Substitutions in a minibinder against Bacillus dUTP diphosphatase

The surface that the binder covered on Bacillus dUTP diphosphatase was mostly helical, with aromatic and aliphatic side chains bordered by charged ones. The binder, 65 residues long, lay against it with two helices joined by a loop.

Target sequence: MQKRRSPREVILEEYVDGFHFILSLGLYIEYDRYIDEIKNHYRSNSHNYRYSSLTKQFIMIYDAALNFAIRDALYKKLFTLYLCLGDMLGFTHAEIGQAYMKKNEVNHQRQDFS

Starting binder sequence: MSKLDVDEMFELPEELDPEIRKEIKSGSPPEHKSIKDVLIAALKAIEKLEKDFVENVLSGKFKPN

Predicted structure:
């Protein structure tokens, strides 16, 4: 029997699902070749991409995602906005990283026998 | 902007394990063949997050910062 997840755990898992797709978008622009540039943009601009309400933050994320299809240079904006959303939802980067690793452990360690 | 690569930068969180970063770099989206398909999937995931977050806040089950 699986342990029942709290509402916070459900929201974190769904945030990580979105984060996975954000990172998958980065694979199309080969972001590994630009990783230091991406890191510096987030550090320099995160305060500029945290909006006054969650509703506005979601709207700005949708806007950046739609415009990314036209201008791939906007990936850094989308990535930064999404990380800022995580902070606004009350998640630390450590929590996000750990949840992401758990999600991506599929078939890496073989299933535990219950 | 033609000769200059995008010089803007995203930072992956420093807490992300190097193995996660390696998997992201080596992976491909097998279910989605185009960037548009991945983008649509991303928007759907983000919409689900927003909907479920709002429902949990309105019901008092989740308190944001």
């Amino acid at each position: 029997m699986q342990k029942r997840r709290s509402p916070r755990e459900v929201i974190l898992e769904e945030y990580v699902d979105g984060f996975h797709f954000i990172l998958s978008l980065g694979l199309y622009i080969e972001y590994d070749r630009y990783i230091d540039e991406i890191k510096n943009h987030y550090r320099s601009n995160s305060h500029n991409y945290r909006y006054s309400s969650l509703t506005k933050q979601f709207i700005m994320i949708y806007d950046a995602a739609l415009n990314f299809a036209i201008r791939d240079a906007l990936y850094k904006k989308l990535f930064t906005l999404y990380l800022c959303l995580g902070d606004m939802l009350g998640f630390t980067h450590a929590e996000i990283g750990q949840a992401y690793m758990k999600k991506n452990e599929v078939n890496h360690q073989r299933q535990d026998f219950s | 902007m033609s000769k200059l690569d995008v010089d803007e930068m995203f930072e992956l969180p420093e807490e992300l394990d190097p193995e996660i970063r390696k998997e992201i770099k080596s992976g491909s989206p097998p279910e989605h063949k185009s960037i548009k398909d991945v983008l649509i999937a991303a928007l759907k995931a983000i919409e689900k997050l927003e909907k479920d977050f709002v429902e949990n806040v309105l019901s008092g089950k989740f308190k944001p910062n």

Initially, the binder's first helix met target residues including Leu23, Tyr31 and Phe79, while its second ran across Tyr28, Phe21, Phe58 and Ile11. Nothing was measured in a laboratory; every structure and outcome was a computed prediction. Each trial altered the running best, at first the starting design, and all substitutions refer to the binder.

1. With Leu4Met, Lys25Glu and Asp52Glu, the binder was predicted to bind worse. Binder Lys25 had rested against target Asp32, so a glutamate there may have brought repulsion. The variant could not be placed reliably, leaving that inference unchecked, and the starting design stayed.

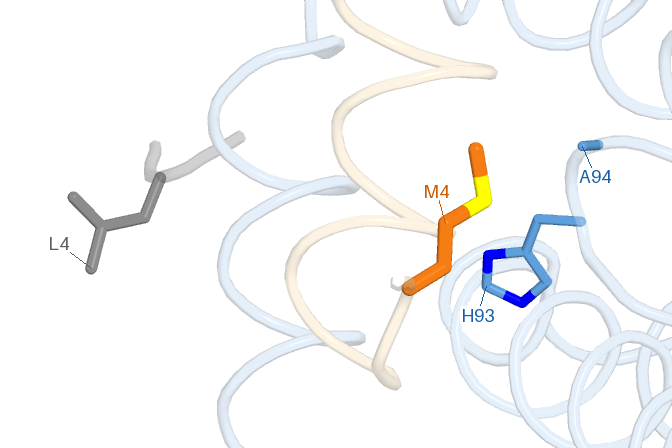
Leu4Met laid onto the earlier pose, with the old side chain gray, the new one orange, and target His93 and Ala94 blue. Each close-up shows one of several predicted models, with close polar atoms joined by dashes; the discussion ignores those that don't recur across predictions.

2. Lys25Gly with Ile46Gln greatly weakened predicted affinity. Binder Ile46, in the second helix, had sat among target Phe58, Ile61, Tyr62 and Tyr82, where a polar amide would probably be costly to bury. Glycine may also have loosened the first helix, but no dependable pose emerged.

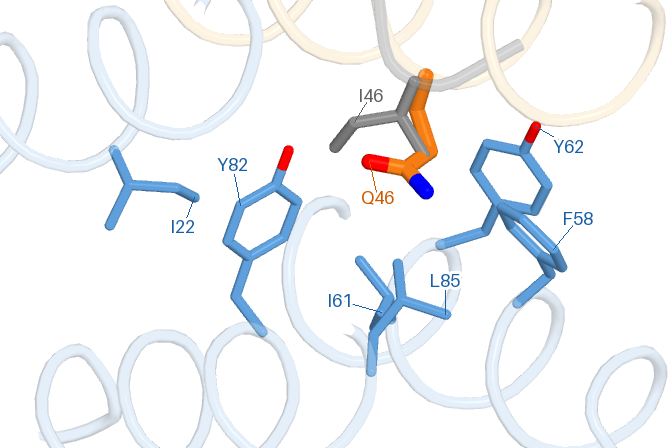
Ile46Gln with target Phe58, Ile61, Tyr62 and Tyr82.

3. Between the running best and the variant with Pro13Val, Asp17Asn, Ser28Ala and Ser34Asn, the better predicted binder was the variant, by far. The pose shifted: binder Val13 met target Leu23, and Asn17 left target Met101 for Leu27 and Tyr31, hydrogen bonding to the tyrosine. Binder Asp7 gained a salt bridge to target Lys39, while the substituted loop residues made little contact. Removing a proline plausibly steadied the first helix, although no substitution was isolated. All four were carried forward.

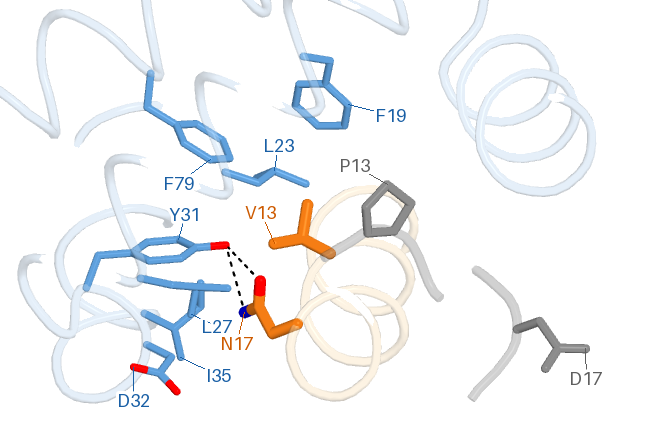
Pro13Val and Asp17Asn with target Leu23, Leu27 and Tyr31, the old binder laid onto the new pose.

4. When Leu16Phe, Ile46Leu, Asp52Glu and Phe62Tyr were introduced, the computed verdict for binding was impairment. Binder residue 16 exchanged target Leu23 and Tyr100 for His20, and residue 46 lost target Phe58. A poorer hydrophobic fit may have outweighed the new hydrogen bond from binder Tyr62 to the backbone of target Leu89.

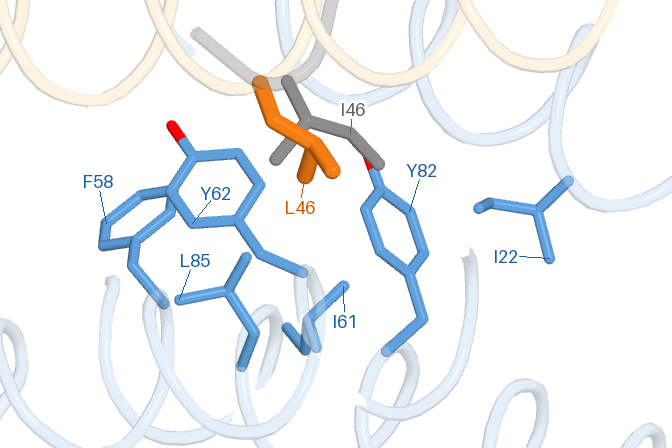
Ile46Leu with target Phe58, Ile61, Tyr62 and Tyr82.

5. Met9Thr, Phe10Glu and Asn56Met amounted to a large downgrade in predicted binding. In the first helix, binder Met9 and Phe10 had covered a largely nonpolar patch including target Phe19, Ile38, Phe79 and Leu83. Their polar replacements held no lasting contact, and the pose moved. New packing of binder Met56 against target Pro7, Val10 and Ile11 apparently could not compensate.

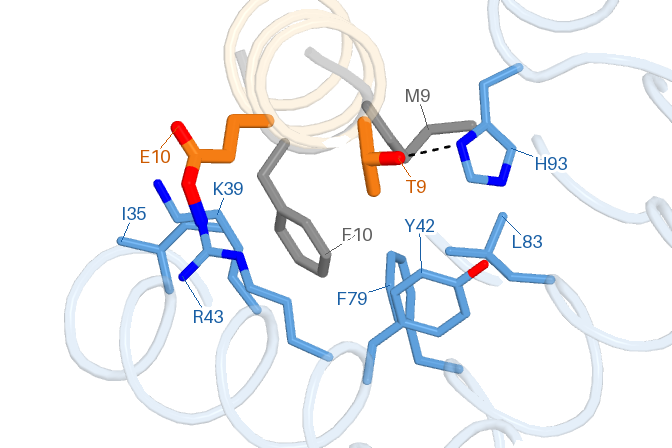
Phe10Glu and Met9Thr with target Ile35, Tyr42, Phe79 and Leu83.

6. With Leu4Met and Asp52Glu, the binder was expected to bind better. Near the binder's amino terminus, previously unengaged residue 4 now lay against target Leu83, Gly86 and Asp87, with a backbone hydrogen bond to Asp87. Binder residue 52 left the like-charged target Glu14 for Val10, probably easing repulsion. Both were carried forward. Their success cast suspicion on Lys25Glu in trial 1, although the background had since changed.

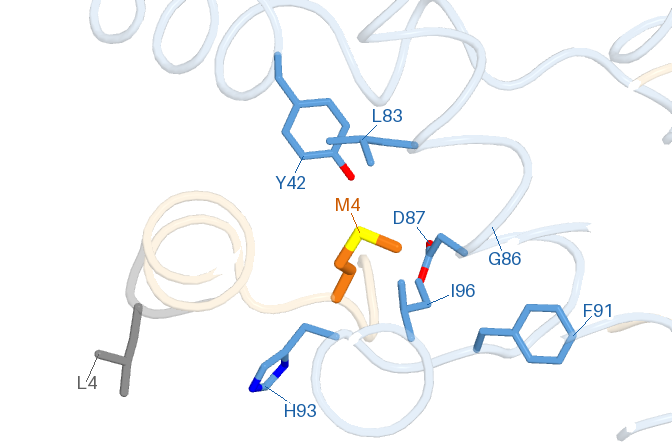
Leu4Met with target Leu83, Gly86 and Asp87, the old binder laid onto the new pose.

7. Met1Leu, Ala41Tyr and Glu47Ala sharply lowered modelled affinity. Binder Leu1 gained target Lys39 and Tyr42, and residue 41 still met target Phe21, but binder Leu16 and Asn17 lost target Leu23 and Leu27, respectively. The contacts at the substituted sites did not explain the decline.

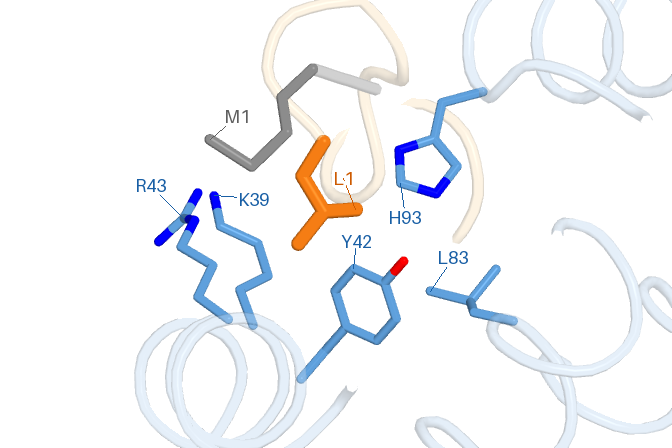
Met1Leu with target Lys39, Tyr42 and His93, the old binder laid onto the new pose.

8. Of the running best and the variant carrying Met4Leu, Val13Ala and Ala28Ser, the prediction favored the running best. Binder Leu4 kept target Leu83 but lost the backbone hydrogen bond to Asp87, and the smaller Ala13 no longer reached target Tyr31. The pose shifted, breaking the salt bridge from binder Asp7 to target Arg43. Any of these losses could have contributed.

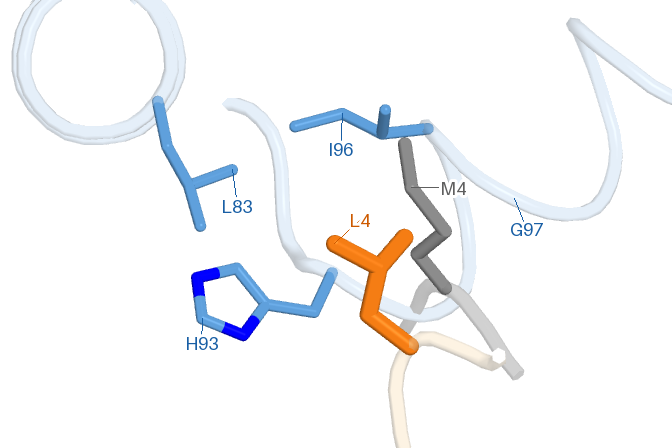
Met4Leu with target Leu83, His93 and Ile96, the old binder laid onto the new pose.

9. For Glu31Gly, Asn34Gly, Val38Thr and Glu47Ser, the predicted verdict was impaired binding. Binder residue 31 lost target Phe21 and the pose moved, although Gly34 gained a backbone hydrogen bond to target Tyr28 and Thr38 kept the valine's partners. Two glycines may have made the connecting loop too flexible.

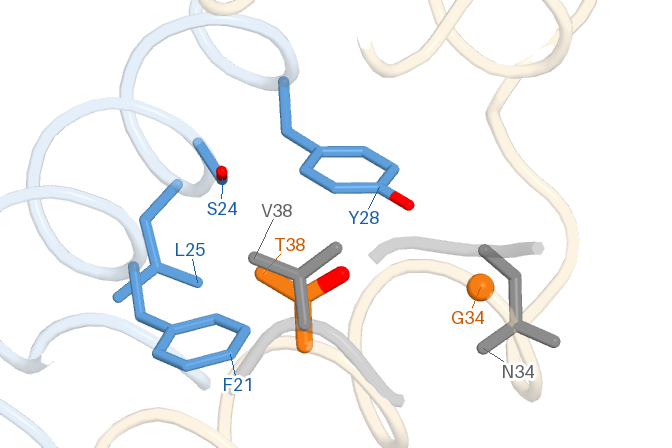
Val38Thr and Asn34Gly with target Phe21, Ser24, Leu25 and Tyr28.

10. His32Thr, Ala41Tyr, Leu49Ser and Lys61Met represented a severe downgrade to computed binding. Binder His32 had hydrogen bonded to target Ser24 and Tyr28, and Leu49 had nestled among target Ile11, Glu14, Tyr15 and Phe58. A small, polar serine would probably fill that site poorly, but the variant's placement was too uncertain to tell.

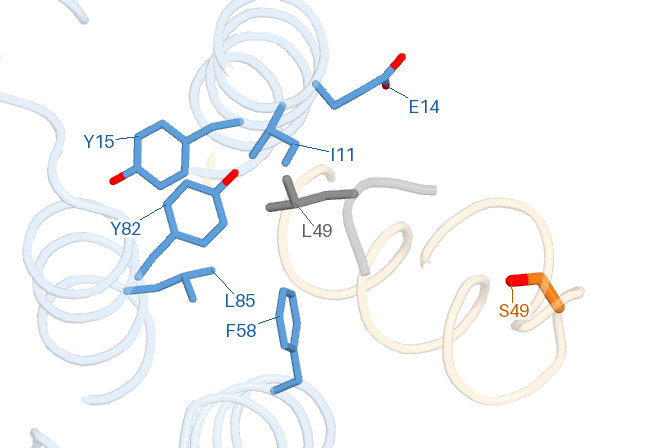
Leu49Ser laid onto the earlier pose, with target Ile11, Glu14, Tyr15 and Phe58.

11. Given Asp5Thr, Glu8Leu, Ile35Leu and Asn65Phe, the binder was predicted to bind far worse. At the start of the second helix, binder residue 35 kept target Tyr28 but lost Phe68. Binder residue 8 moved from target His93 to Met101 and His108, and Asn17 lost its hydrogen bond to target Tyr31, suggesting a less well seated first helix.

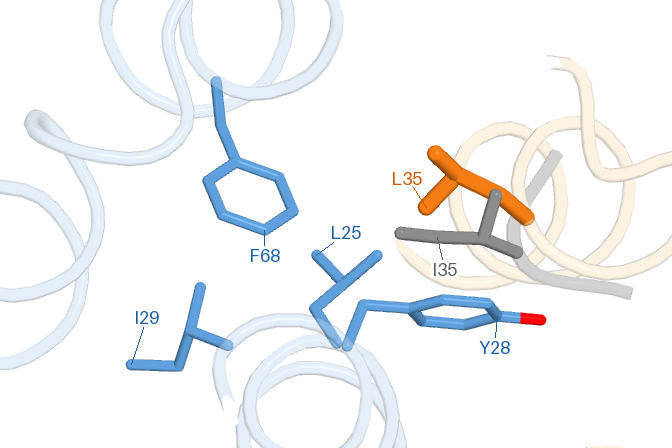
Ile35Leu with target Leu25, Tyr28, Ile29 and Phe68.

12. Phe10Met, Asn34Gly, Ile35Lys and Val38Thr greatly reduced expected affinity. Of the broad patch under binder Phe10, methionine retained only target Lys39 and Phe79, probably because it lacked the ring's wide face. Binder Leu16 and Asn17 also lost contacts, and a new salt bridge from binder Lys35 to target Asp72 did not rescue the variant.

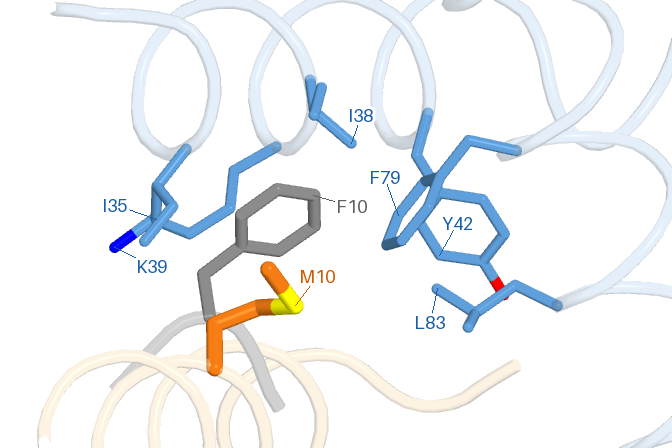
Phe10Met with target Ile38, Lys39, Tyr42 and Phe79.

13. Between the running best and the variant with Ile35Trp, Glu47Trp and Asn65Ile, the running best was much the stronger predicted binder. Binder residue 35 traded target Phe68 for Ala69, while Trp47 and Ile65 only grazed the target. The added bulk seemingly bought little, and binder Phe10, Leu16 and Asn17 each lost packing.

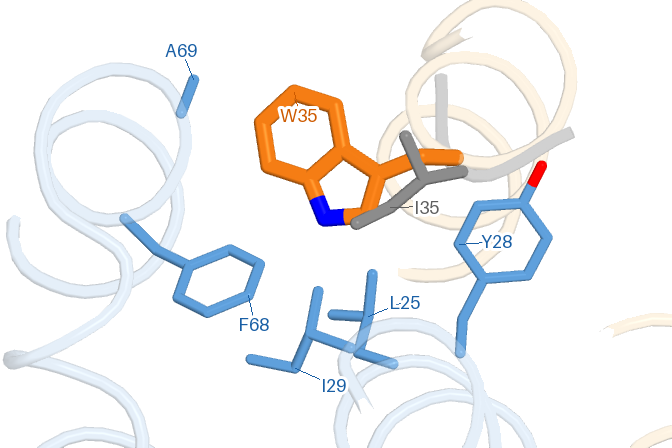
Ile35Trp with target Tyr28, Phe68 and Ala69.

14. Once His32Ser, Ala41Tyr and Lys61Met were introduced, the modelled verdict for binding was impairment. In the binder's loop, the shorter Ser32 lost the histidine's hydrogen bonds to target Ser24 and Tyr28, and the pose shifted. Binder residues 41 and 61 kept their partners, so the loop was a plausible cause, though crowding by tyrosine could not be excluded.

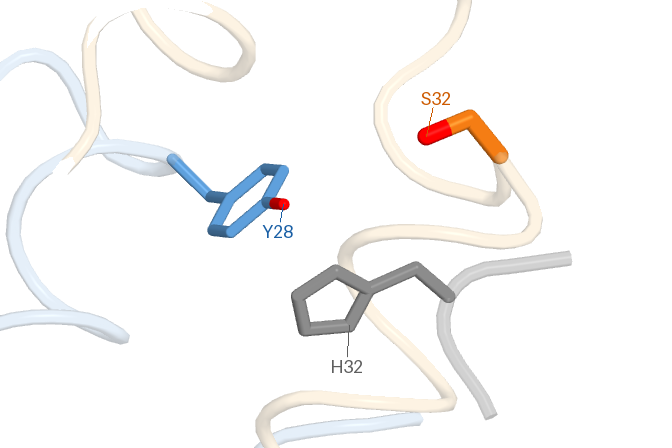
His32Ser with target Tyr28, the old binder laid onto the new pose.

15. Glu23Lys with Glu47Asn counted as a large downgrade to predicted binding. Binder Glu23, in the first helix, had hydrogen bonded to target His20, whereas lysine merely brushed target Asn104. Binder residue 47 remained marginal to the interface, so the charge reversal seemed the likelier cause, although asparagine also favors helices less than glutamate does.

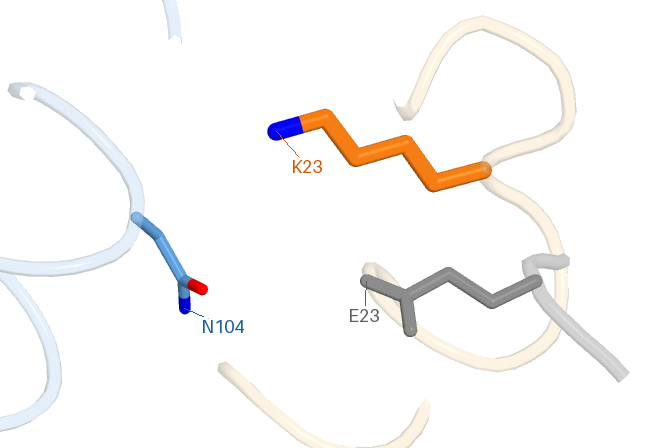
Glu23Lys with target Asn104, the old binder laid onto the new pose.

16. With Met4Phe and Phe10Met, the binder was computed to bind far worse. Binder Phe4 reached target Tyr42 but lost the bond to Asp87, Met10 retained only target Phe79, and Asn17 parted from target Leu27 and Tyr31. A ring at position 4 apparently could not replace the one at position 10.

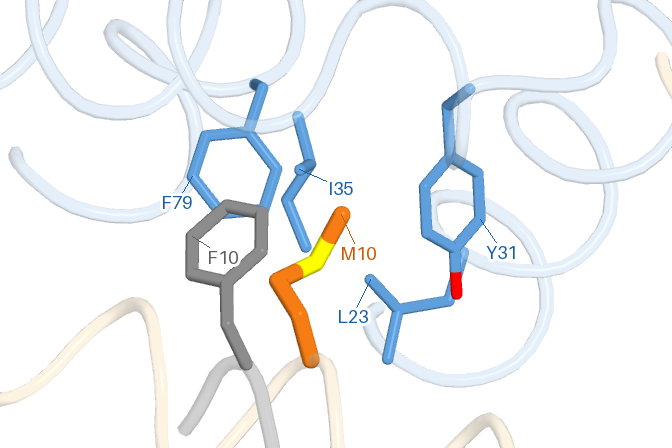
Phe10Met with target Leu23, Tyr31, Ile35 and Phe79, the old binder laid onto the new pose.

17. His32Tyr, Asn34Gly and Asn65Gln weakened predicted affinity severely. Binder Tyr32 made no stable contact, and Leu16 lost target Leu23, although terminal Gln65 gained a hydrogen bond between its backbone and that of target Met88. Tyrosine, like serine, seemed unable to reproduce the histidine's bonding geometry.

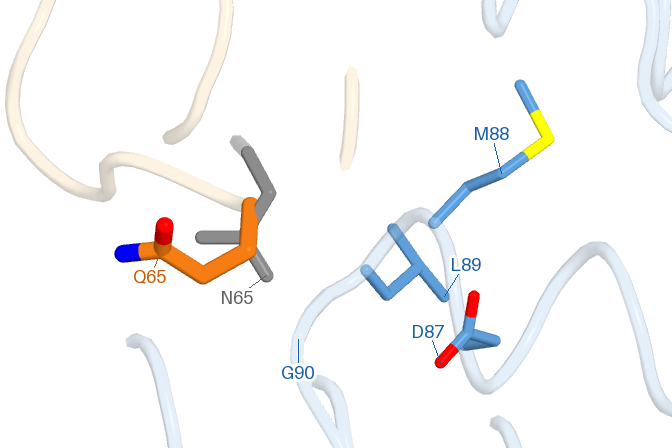
Asn65Gln with target Asp87, Met88, Leu89 and Gly90.

18. Of the running best and the variant bearing Met9Phe, Glu31Arg, Glu47Ile and Lys61Ile, the better modelled binder was the running best. Binder Phe9 kept the methionine's partners and Ile47 engaged target Tyr62, but residues 31 and 61 released target Phe21 and Pro7, respectively. Binder His32 also lost its bond to target Ser24, so looser loops may have been responsible.

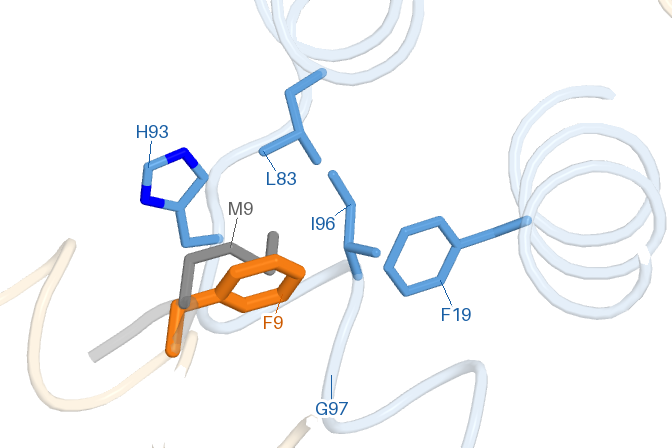
Met9Phe with target Phe19, Leu83, His93 and Ile96.

19. Pro29Leu, Val38Thr and Ala45Ser amounted to an upgrade in predicted binding. Binder Leu29 lightly touched target His20, Thr38 matched the similarly shaped valine against target Ser24, Leu25 and Tyr28, and Ser45 kept target Asp17 while losing Phe21. These contacts did not explain the gain, and Val38Thr had also appeared in two losing variants. All three were retained.

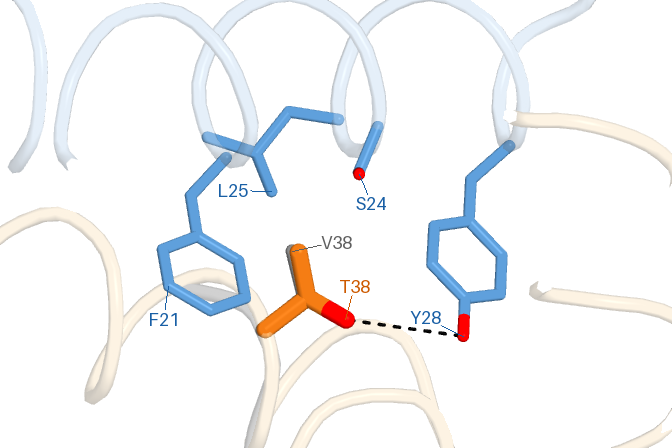
Val38Thr with target Phe21, Ser24, Leu25 and Tyr28.

The best design overall combined the substitutions of trials 3, 6 and 19. Its interface was modelled with confidence, and it was predicted to bind far better than the starting design.

Final binder sequence: MSKMDVDEMFELVEELNPEIRKEIKSGALPEHKNIKDTLIAALKSIEKLEKEFVENVLSGKFKPN

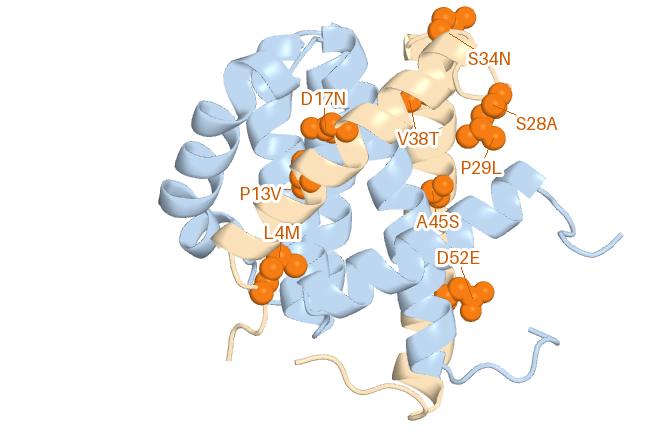
The final complex, with the target pale blue, the binder pale orange, and side chains differing from the start as orange spheres.

Because substitutions always came in groups, the preferences of single positions remained inferences. In and before the binder's first helix, the predictions favored Met4 beside target Leu83 and Asp87, a hydrophobic residue at 9, phenylalanine at 10 over the patch around target Phe79, and Val13 and Asn17 against target Tyr31. Losing variants repeatedly gave up the contacts of binder Leu16 and Asn17 with target Leu23 and Leu27. The favored polar anchors were binder Asp7 facing target Lys39 and Arg43, Glu23 facing target His20, and the loop's His32 bonded to target Ser24 and Tyr28.

Along the binder's second helix, the predictions favored Ile35 against target Tyr28, a small residue at 41 over target Phe21, aliphatic Ile46 and Leu49 around target Phe58, and Glu52 clear of target Glu14. They disfavored designs with proline at binder position 13, polar side chains at 9, 10, 46 or 49, lysine at 23, glycines in the connecting loop, or added hydrophobic bulk at the peripheral positions 47 and 65.